Client: My target is a PadR family transcriptional regulator from Methanobacterium, possibly just one domain of it. What is the site like?

Consultant: It is mostly helical, with aliphatic and aromatic patches, an acidic stretch and some adjoining loops.

Client: The target sequence is: MSRSGIKQENLKDIHDKIEEIKGLNSLKMWILHVLEHGPKNGVEIMDAVGEHHNAFYNHINENILPPGHGNKQENVKWEFKKPLPGSVYPMLKKMVNENLIIKQHDGRYNITEGGLEIVYKIFGFPKDTNDESNREKAVKYALSEISVCILYLEDVQKEQLVYHKDLIVSLVERLKKIQDLIES

The starting minibinder, 66 residues long, is: MVRIALKMLTLFSQEFSPELRERIKKLTLKERENAAMYFFDFYMSSGGNPSLKEYEEAVEDFLNRL

The predicted pose of the binder on its target:
Amino acid sequence: MSRSGIKQENLKDIHDKIEEIKGLNSLKMWILHVLEHGPKNGVEIMDAVGEHHNAFYNHINENILPPGHGNKQENVKWEFKKPLPGSVYPMLKKMVNENLIIKQHDGRYNITEGGLEIVYKIFGFPKDTNDESNREKAVKYALSEISVCILYLEDVQKEQLVYHKDLIVSLVERLKKIQDLIES
Amino acid sequence: MVRIALKMLTLFSQEFSPELRERIKKLTLKERENAAMYFFDFYMSSGGNPSLKEYEEAVEDFLNRL
């Protein structure tokens, strides 16, 4: 029972999250994202994915890339303004087989608990914490979010962190108090 | 959107080469946000399952433009 053993398990958990996300096709990610807020049929899915992608793509082009100067890497040039039925419906069938979504009797698709877990890893906490199943997962997701935030801070330059020293010290103290509560 | 992009870059950078990770560490906070948004756009626009090498190349492409 060593502290190094706990650190190794955290790294493995982060690696497993990365591998799961790496296996996630971007169309699959968009479909899960648009279904997070309720069931949709195939046409509604295609429309919602197109709307989200256009909004994100325009933000990048207007705010991050210089006009007419350079390009993103040209070898990967996918423009997802609106996905076509020939790609969406086979993906929906695949996702049903993977139990990430279910097809309802009314022809609409709905996200499953398995699909929601992928969405939560990428977009944050469960939407509803009053469900007992979601409450048990909420602690795990909160700790996972803290872990990712710490990973971010570990890569921030010391000069940028120094302005936040008092807050960092306070957070360490608060985590220690939580640890002490568990051990009492 | 920026929070999600930063989360994705933070997670993936754990497996990047040490050289690339050191370049990311040298970024200002704003440059890091922009790198994350560029990275996330690459992922969301790919239409496929990019390899780790392809993710590294996308971030390197952004860094080389700074």

Consultant: Every structure and outcome here is a computed prediction, with no binding measurements behind it.

Client: The first step is L9->F/Q14->R, in the binder's helix 1. L9 has no steady contact, while Q14 rests on target I14 and L151. Is binding impaired?

Consultant: No, it's predicted to be preserved. R14 forms salt bridges with target E154 and D155, and F9 finds no partner. Binder K25 loses its own bridge to D155, which may offset the gain. The starting design remains the current lead.

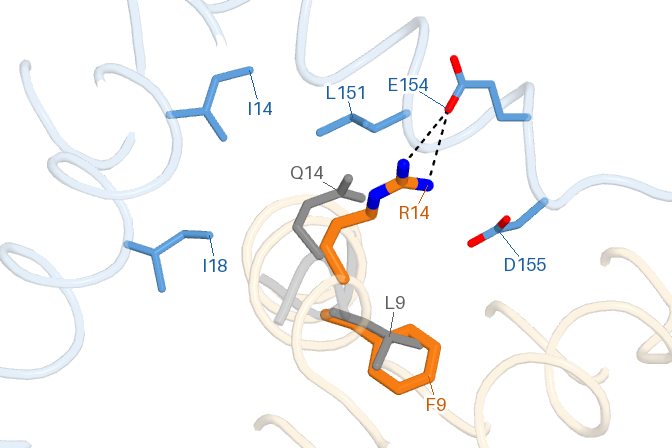
Q14->R/L9->F near target L151, E154 and D155, with old side chains gray, new ones orange and target residues blue. Throughout, dashed lines are the polar contacts of just the one model drawn; the text counts only contacts that most of the models share.

Client: In helix 2, R21 pairs with target D155; in helix 4, R65 grazes target K72 and Q73. Does R21->N/R65->N strengthen binding?

Consultant: No, predicted binding gets much weaker, and the binder has no reliable placement. Losing the charge that faces D155 is a plausible cause, though the edits aren't separated.

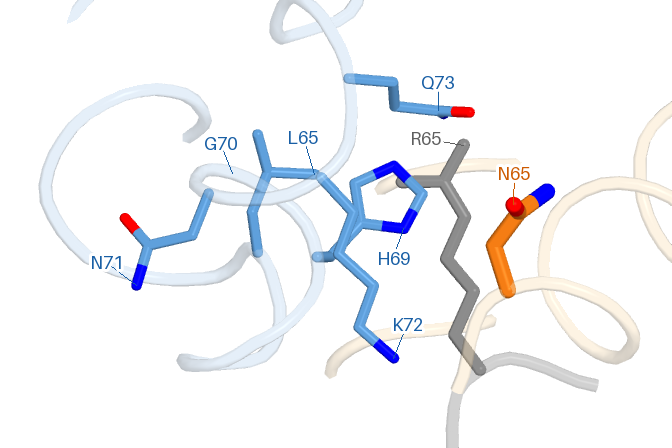
R65->N near target H69, N71, K72 and Q73.

Client: V2 has no lasting contact, and Q14 lies against target I14 and L151. Does the V2->A/Q14->R variant show enhanced affinity over the current lead?

Consultant: Yes, predicted affinity is enhanced, and both edits carry forward. R14 again bridges to target E154 and D155, while A2 stays free. Arginine suits that acidic patch, but it brought no gain alongside F9, so its partner edit seems to matter in a way the contacts don't explain.

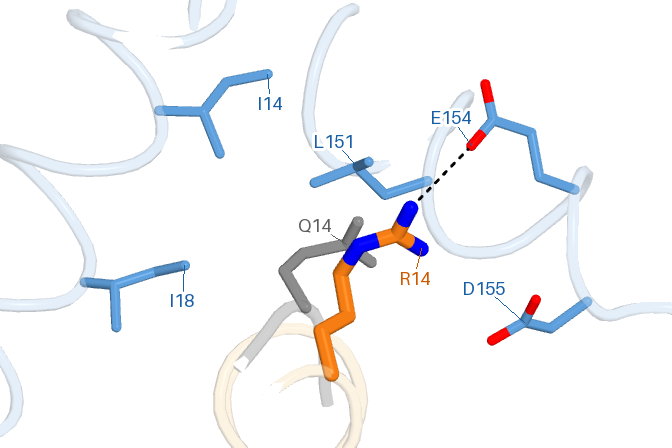
Q14->R near target I14, L151, E154 and D155.

Client: K7 pairs with target E145 and hydrogen-bonds to the backbone of K121 and I122. R65 now pairs with target E74 and touches P66 and N75. Does K7->H/R65->W reduce the binder's hold?

Consultant: Yes, the predicted hold is greatly reduced, with no trustworthy bound arrangement. Both edits remove a positive charge facing a glutamate, and either loss could be responsible.

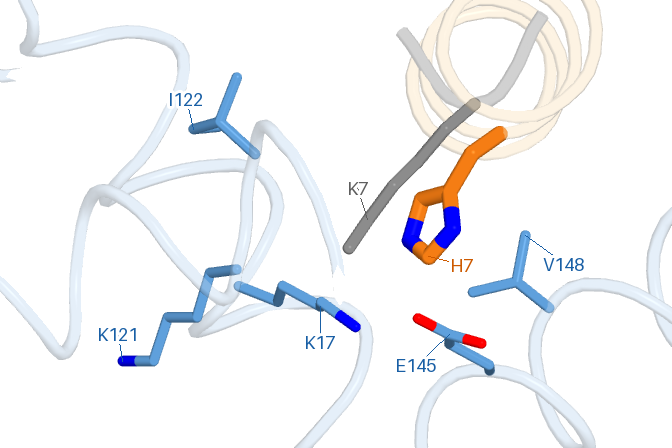
K7->H near target K121, I122, E145 and V148.

Client: K26's backbone hydrogen-bonds to target Q157. In helix 3, D41 hydrogen-bonds to target H53 and W78 and touches F56, Y57 and I60. What happens with K26->S/D41->F?

Consultant: Predicted binding improves, making this the current lead. S26 keeps the backbone bond, and F41 nestles among those same target residues plus V76. A ring probably suits this aromatic patch better than aspartate, which is costly to strip of water, though S26 may contribute.

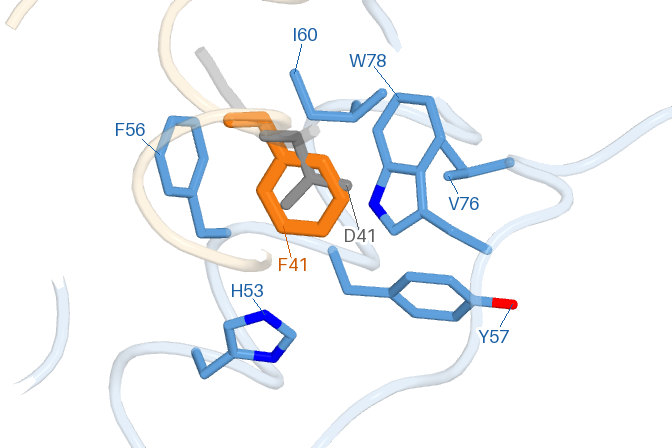
D41->F among target H53, F56, Y57, I60, V76 and W78.

Client: R14 contacts target L151 and pairs with E154, while S46 hydrogen-bonds to target S26. Is binding impaired by R14->N/S46->D?

Consultant: Yes, severely in the prediction, which settles on no dependable complex. Asparagine lacks arginine's reach and charge, and aspartate may fit poorly where serine bonded. We keep neither.

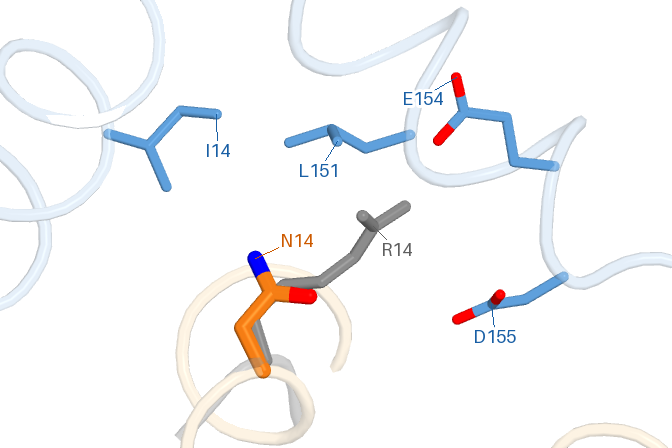
R14->N, overlaid on the earlier design's pose, near target L151, E154 and D155.

Client: Y38 lies against target I60, L65 and W78, and R14 still meets L151 and E154. Does R14->D/Y38->W strengthen binding?

Consultant: No, computed binding gets far weaker, and the binder's position is uncertain. Aspartate would face the target's acidic E154 and D155, so repulsion is likely. The larger W38 might also crowd its neighbours.

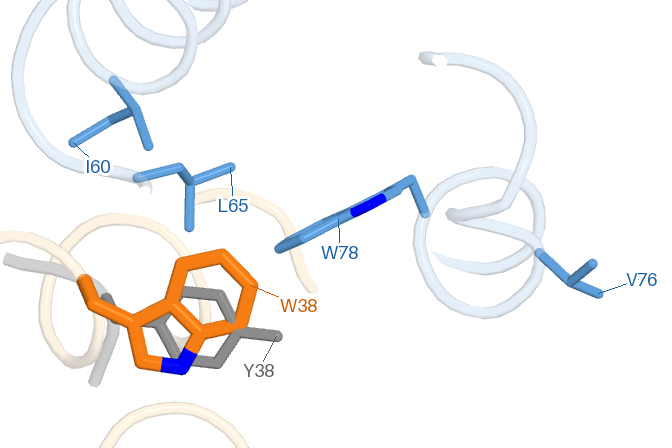
Y38->W near target I60, L65, V76 and W78.

Client: In helix 1, I4 touches target F123, and L11 touches target K17 and V148. Does I4->F/L11->F show enhanced affinity?

Consultant: No, predicted affinity is diminished. F4 shifts to target I122, and F11 reaches K17, I18, I21 and L151. Meanwhile binder T10 loses target Y152, and binder R14 loses L151. The rings may nudge the helix out of place despite their new contacts.

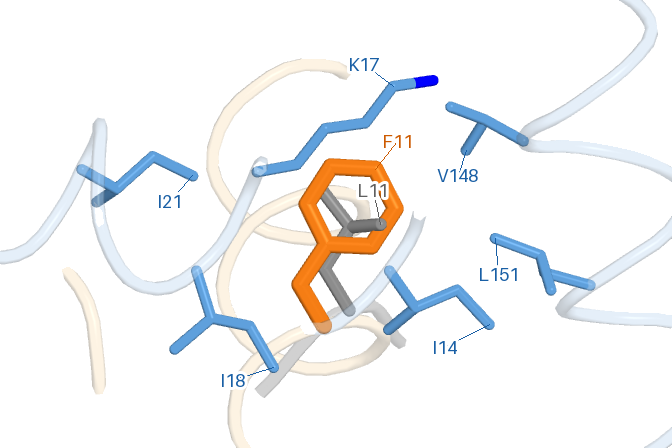
L11->F among target K17, I18, I21, V148 and L151.

Client: L11 sits by target K17 and V148, and G48, in the loop after helix 3, makes backbone hydrogen bonds with target S26. Does L11->I/G48->I reduce the hold?

Consultant: Yes, the modelled hold drops sharply, and no convincing docking emerges. Glycine may allow a close approach that isoleucine blocks. Isoleucine also branches nearer the backbone than leucine, so position 11 could share the blame.

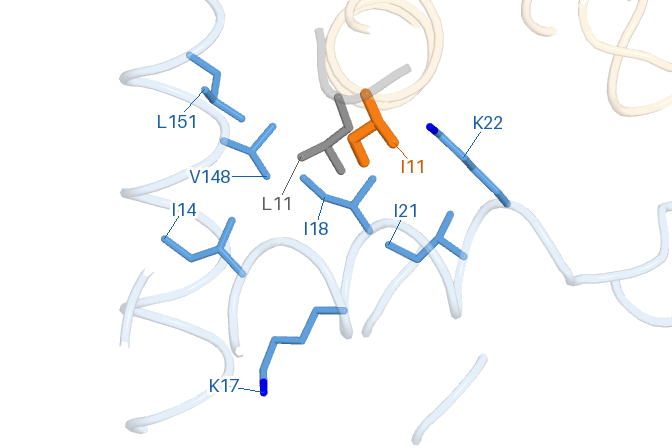
L11->I near target K17, I18, I21 and V148.

Client: F12 lies on target I18, I21 and K22, while G47 makes only a backbone hydrogen bond to target S26. What happens if we go with F12->L/G47->F?

Consultant: Predicted binding improves greatly, and this becomes the current lead. F47 keeps that bond and settles among target L27, W30, V49, K81, K82 and P83. L12 retains I21 and K22. Filling that largely nonpolar pocket is the likeliest reason, although the edits came together. Binder R14 loses its bridge to target E154, so that pairing looks dispensable.

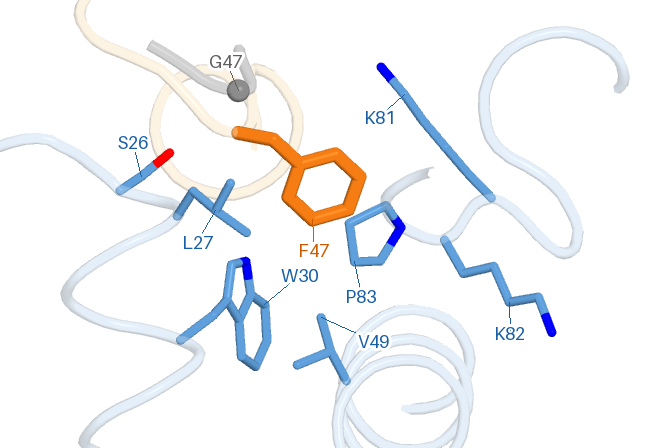
G47->F among target S26, L27, W30, V49, K81, K82 and P83.

Client: M37 touches target F56 and I64, and D61 sits near the like-charged target E74. Is binding impaired by M37->F/D61->I?

Consultant: No, it's expected to be preserved, and the current lead stands. F37 keeps only I64, and I61 has no steady partner. Lost packing and relieved repulsion may cancel, or both may be minor.

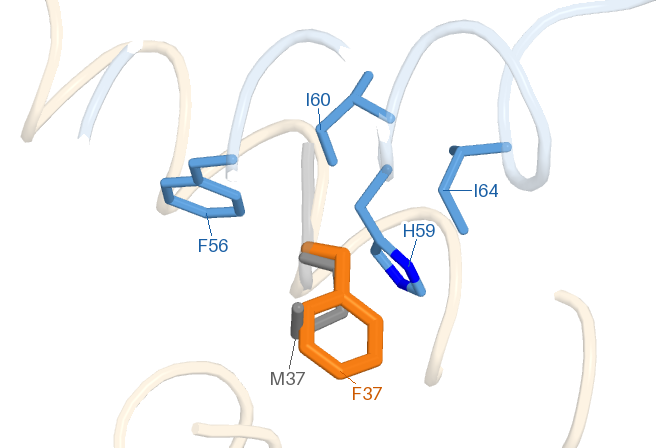
M37->F near target F56, H59, I60 and I64.

Client: M8 rests on target I21, and binder S26 just brushes target Q157. Does M8->Y/S26->K strengthen binding?

Consultant: No, predicted binding stays about the same, so neither edit is kept. Y8 adds target I122, and K26 bonds to Q157 through its backbone. Position 8 apparently has room for a ring without profiting from it.

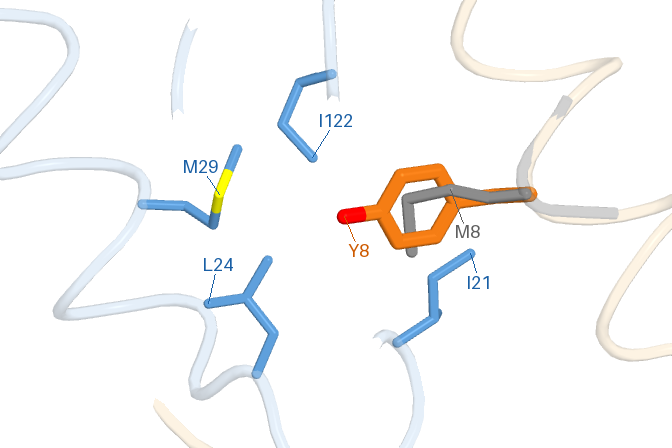
M8->Y near target I21, L24, M29 and I122.

Client: F41 contacts target H53, F56, Y57, I60 and W78, and binder S26 hardly meets Q157. Does S26->K/F41->E show enhanced affinity?

Consultant: No, computed affinity is comparable, leaving the current lead in place. E41 hydrogen-bonds to H53 and W78 and still lies along the patch, while K26 stays marginal. Polar bonds may substitute for the ring, or position 41 may matter less with F47 present.

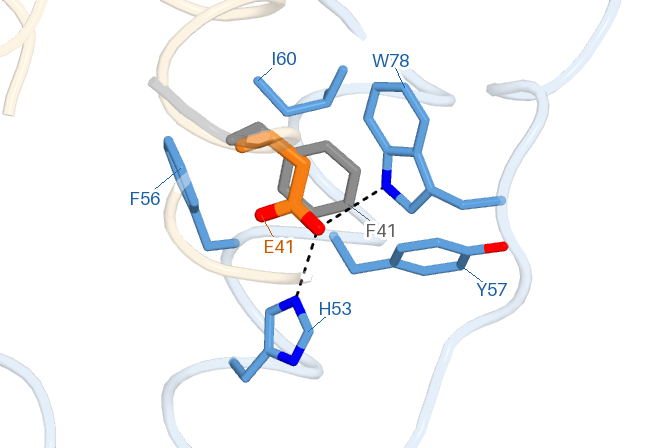
F41->E among target H53, F56, Y57, I60 and W78.

Client: F41 occupies that same patch. M44 lies on target W30 and F56, with a backbone hydrogen bond to W30. Does F41->I/M44->Q reduce the hold?

Consultant: Yes, the predicted hold is much reduced. I41 loses target H53 and W78, Q44 bonds to W30 but leaves F56, and binder S45 loses H53. A polar amide may sit badly between those aromatics, or branched isoleucine may disturb the helix.

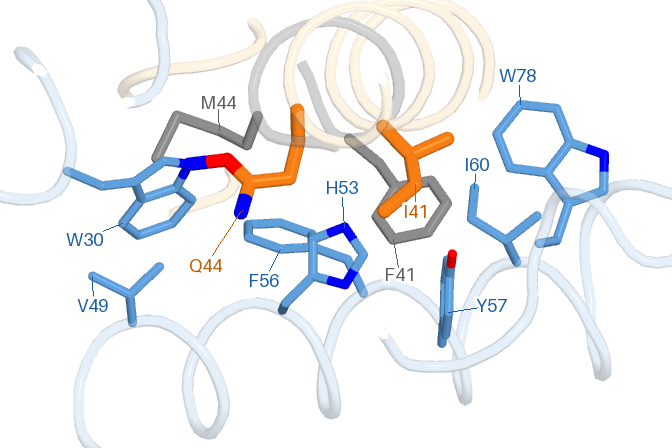
F41->I/M44->Q near target W30, H53, F56, Y57, I60 and W78.

Client: From the same contacts, F41 in the aromatic patch and M44 on target W30 and F56, what happens with F41->Y/M44->A?

Consultant: Predicted binding is roughly unchanged, so we keep the current lead. Y41 adds hydrogen bonds to target H53 and the backbone of W78 and F80. A44 still touches W30 and F56, suggesting that a small nonpolar residue suffices, at least beside tyrosine.

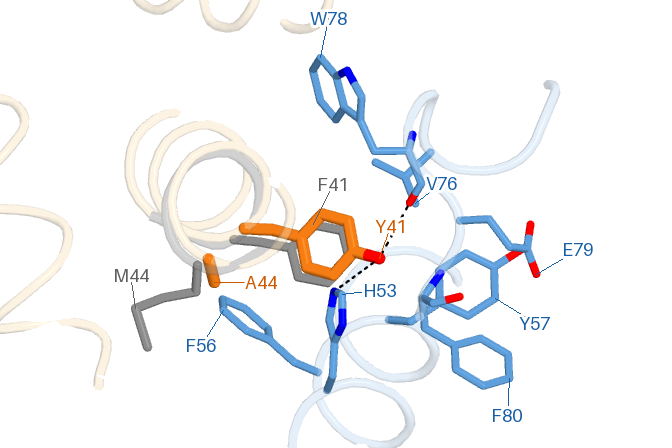
F41->Y/M44->A near target H53, F56, Y57, W78 and F80.

Client: In the loop, N49 hydrogen-bonds to the backbone of target K22, and D61 is still near target E74. Is binding impaired by N49->D/D61->L?

Consultant: No, it's preserved in the prediction, and neither edit carries forward. D49 rests against target N25, and L61 has no lasting contact. Removing the like charge again brings no net gain, so that repulsion is probably mild.

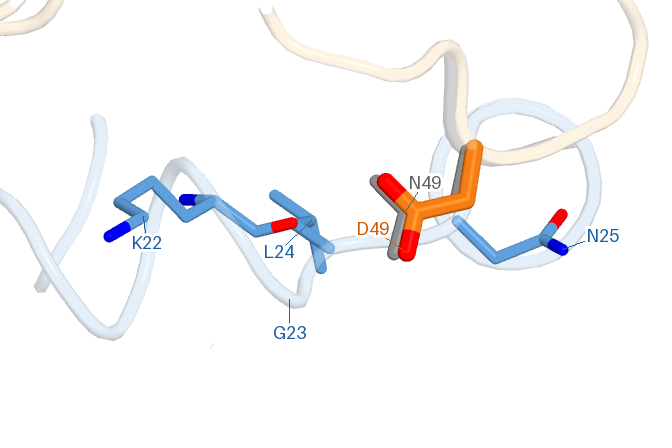
N49->D near target K22, G23, L24 and N25.

Client: R3 pairs with target E145, and F41 packs against target H53, F56, Y57, I60 and W78. Does R3->K/F41->G strengthen binding?

Consultant: No, modelled binding stays about the same, as does the current lead. K3 loses the bridge, and G41 only skims the patch. Neither original side chain seems essential here. That casts suspicion on Q44 or isoleucine's shape in F41->I/M44->Q, rather than on losing the ring.

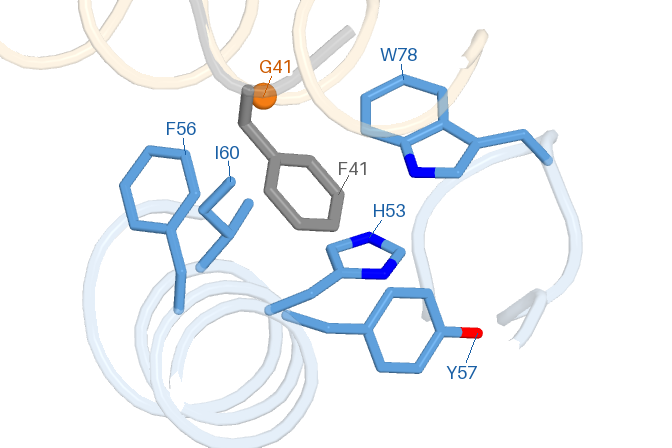
F41->G near target H53, F56, Y57, I60 and W78.

Client: L12 touches target I21 and K22, and the terminal L66 has no steady partner. Does L12->M/L66->I show enhanced affinity?

Consultant: No, predicted affinity is comparable. M12 keeps both contacts, and I66 grazes target P66. Either flexible nonpolar side chain seems adequate at position 12.

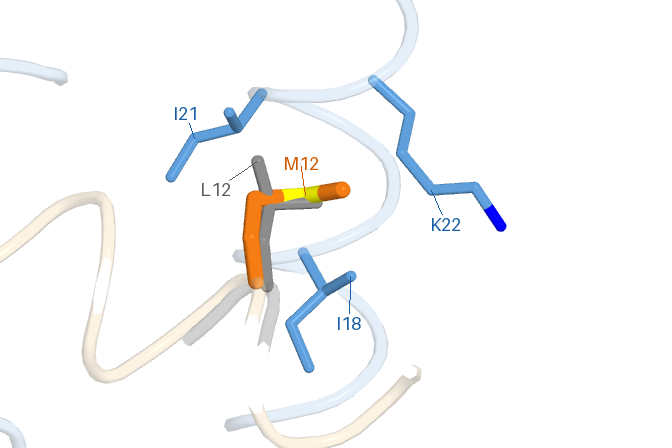
L12->M near target I18, I21 and K22.

Client: Which design comes out best overall?

Consultant: The one carrying V2->A/F12->L/Q14->R/K26->S/D41->F/G47->F. It is predicted to bind far better than the start, with a confidently modelled interface.

Its sequence is: MARIALKMLTLLSREFSPELRERIKSLTLKERENAAMYFFFFYMSSFGNPSLKEYEEAVEDFLNRL

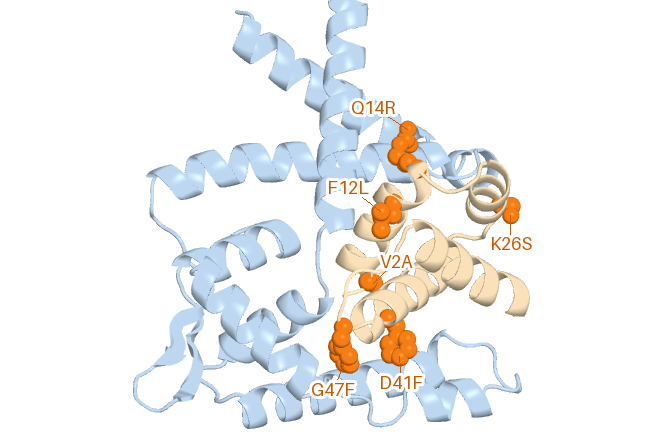
The final complex, with the target pale blue, the binder pale orange and side chains that differ from the start as orange spheres.

Client: So what does this target want from a binder?

Consultant: The predictions favor a ring at binder position 47, in the pocket by target W30 and P83, with G48 next to it bonding to target S26. Helix 1 does well with leucine at 11 and leucine or methionine at 12, against target I21. Positive side chains at binder 7, 14, 21 and 65 complement the target's acidic regions around E145, E154, D155 and E74. Helix 3 covers target F56 and W30, favoring methionine or alanine at 44, while 41 accepts varied side chains once F47 is present.

Since every edit came paired, the cautions are inferences. Avoid removing those positive charges, placing aspartate at 14 or 46, enlarging 4 and 11 together, adding bulk at 38 or 48, or combining isoleucine at 41 with glutamine at 44.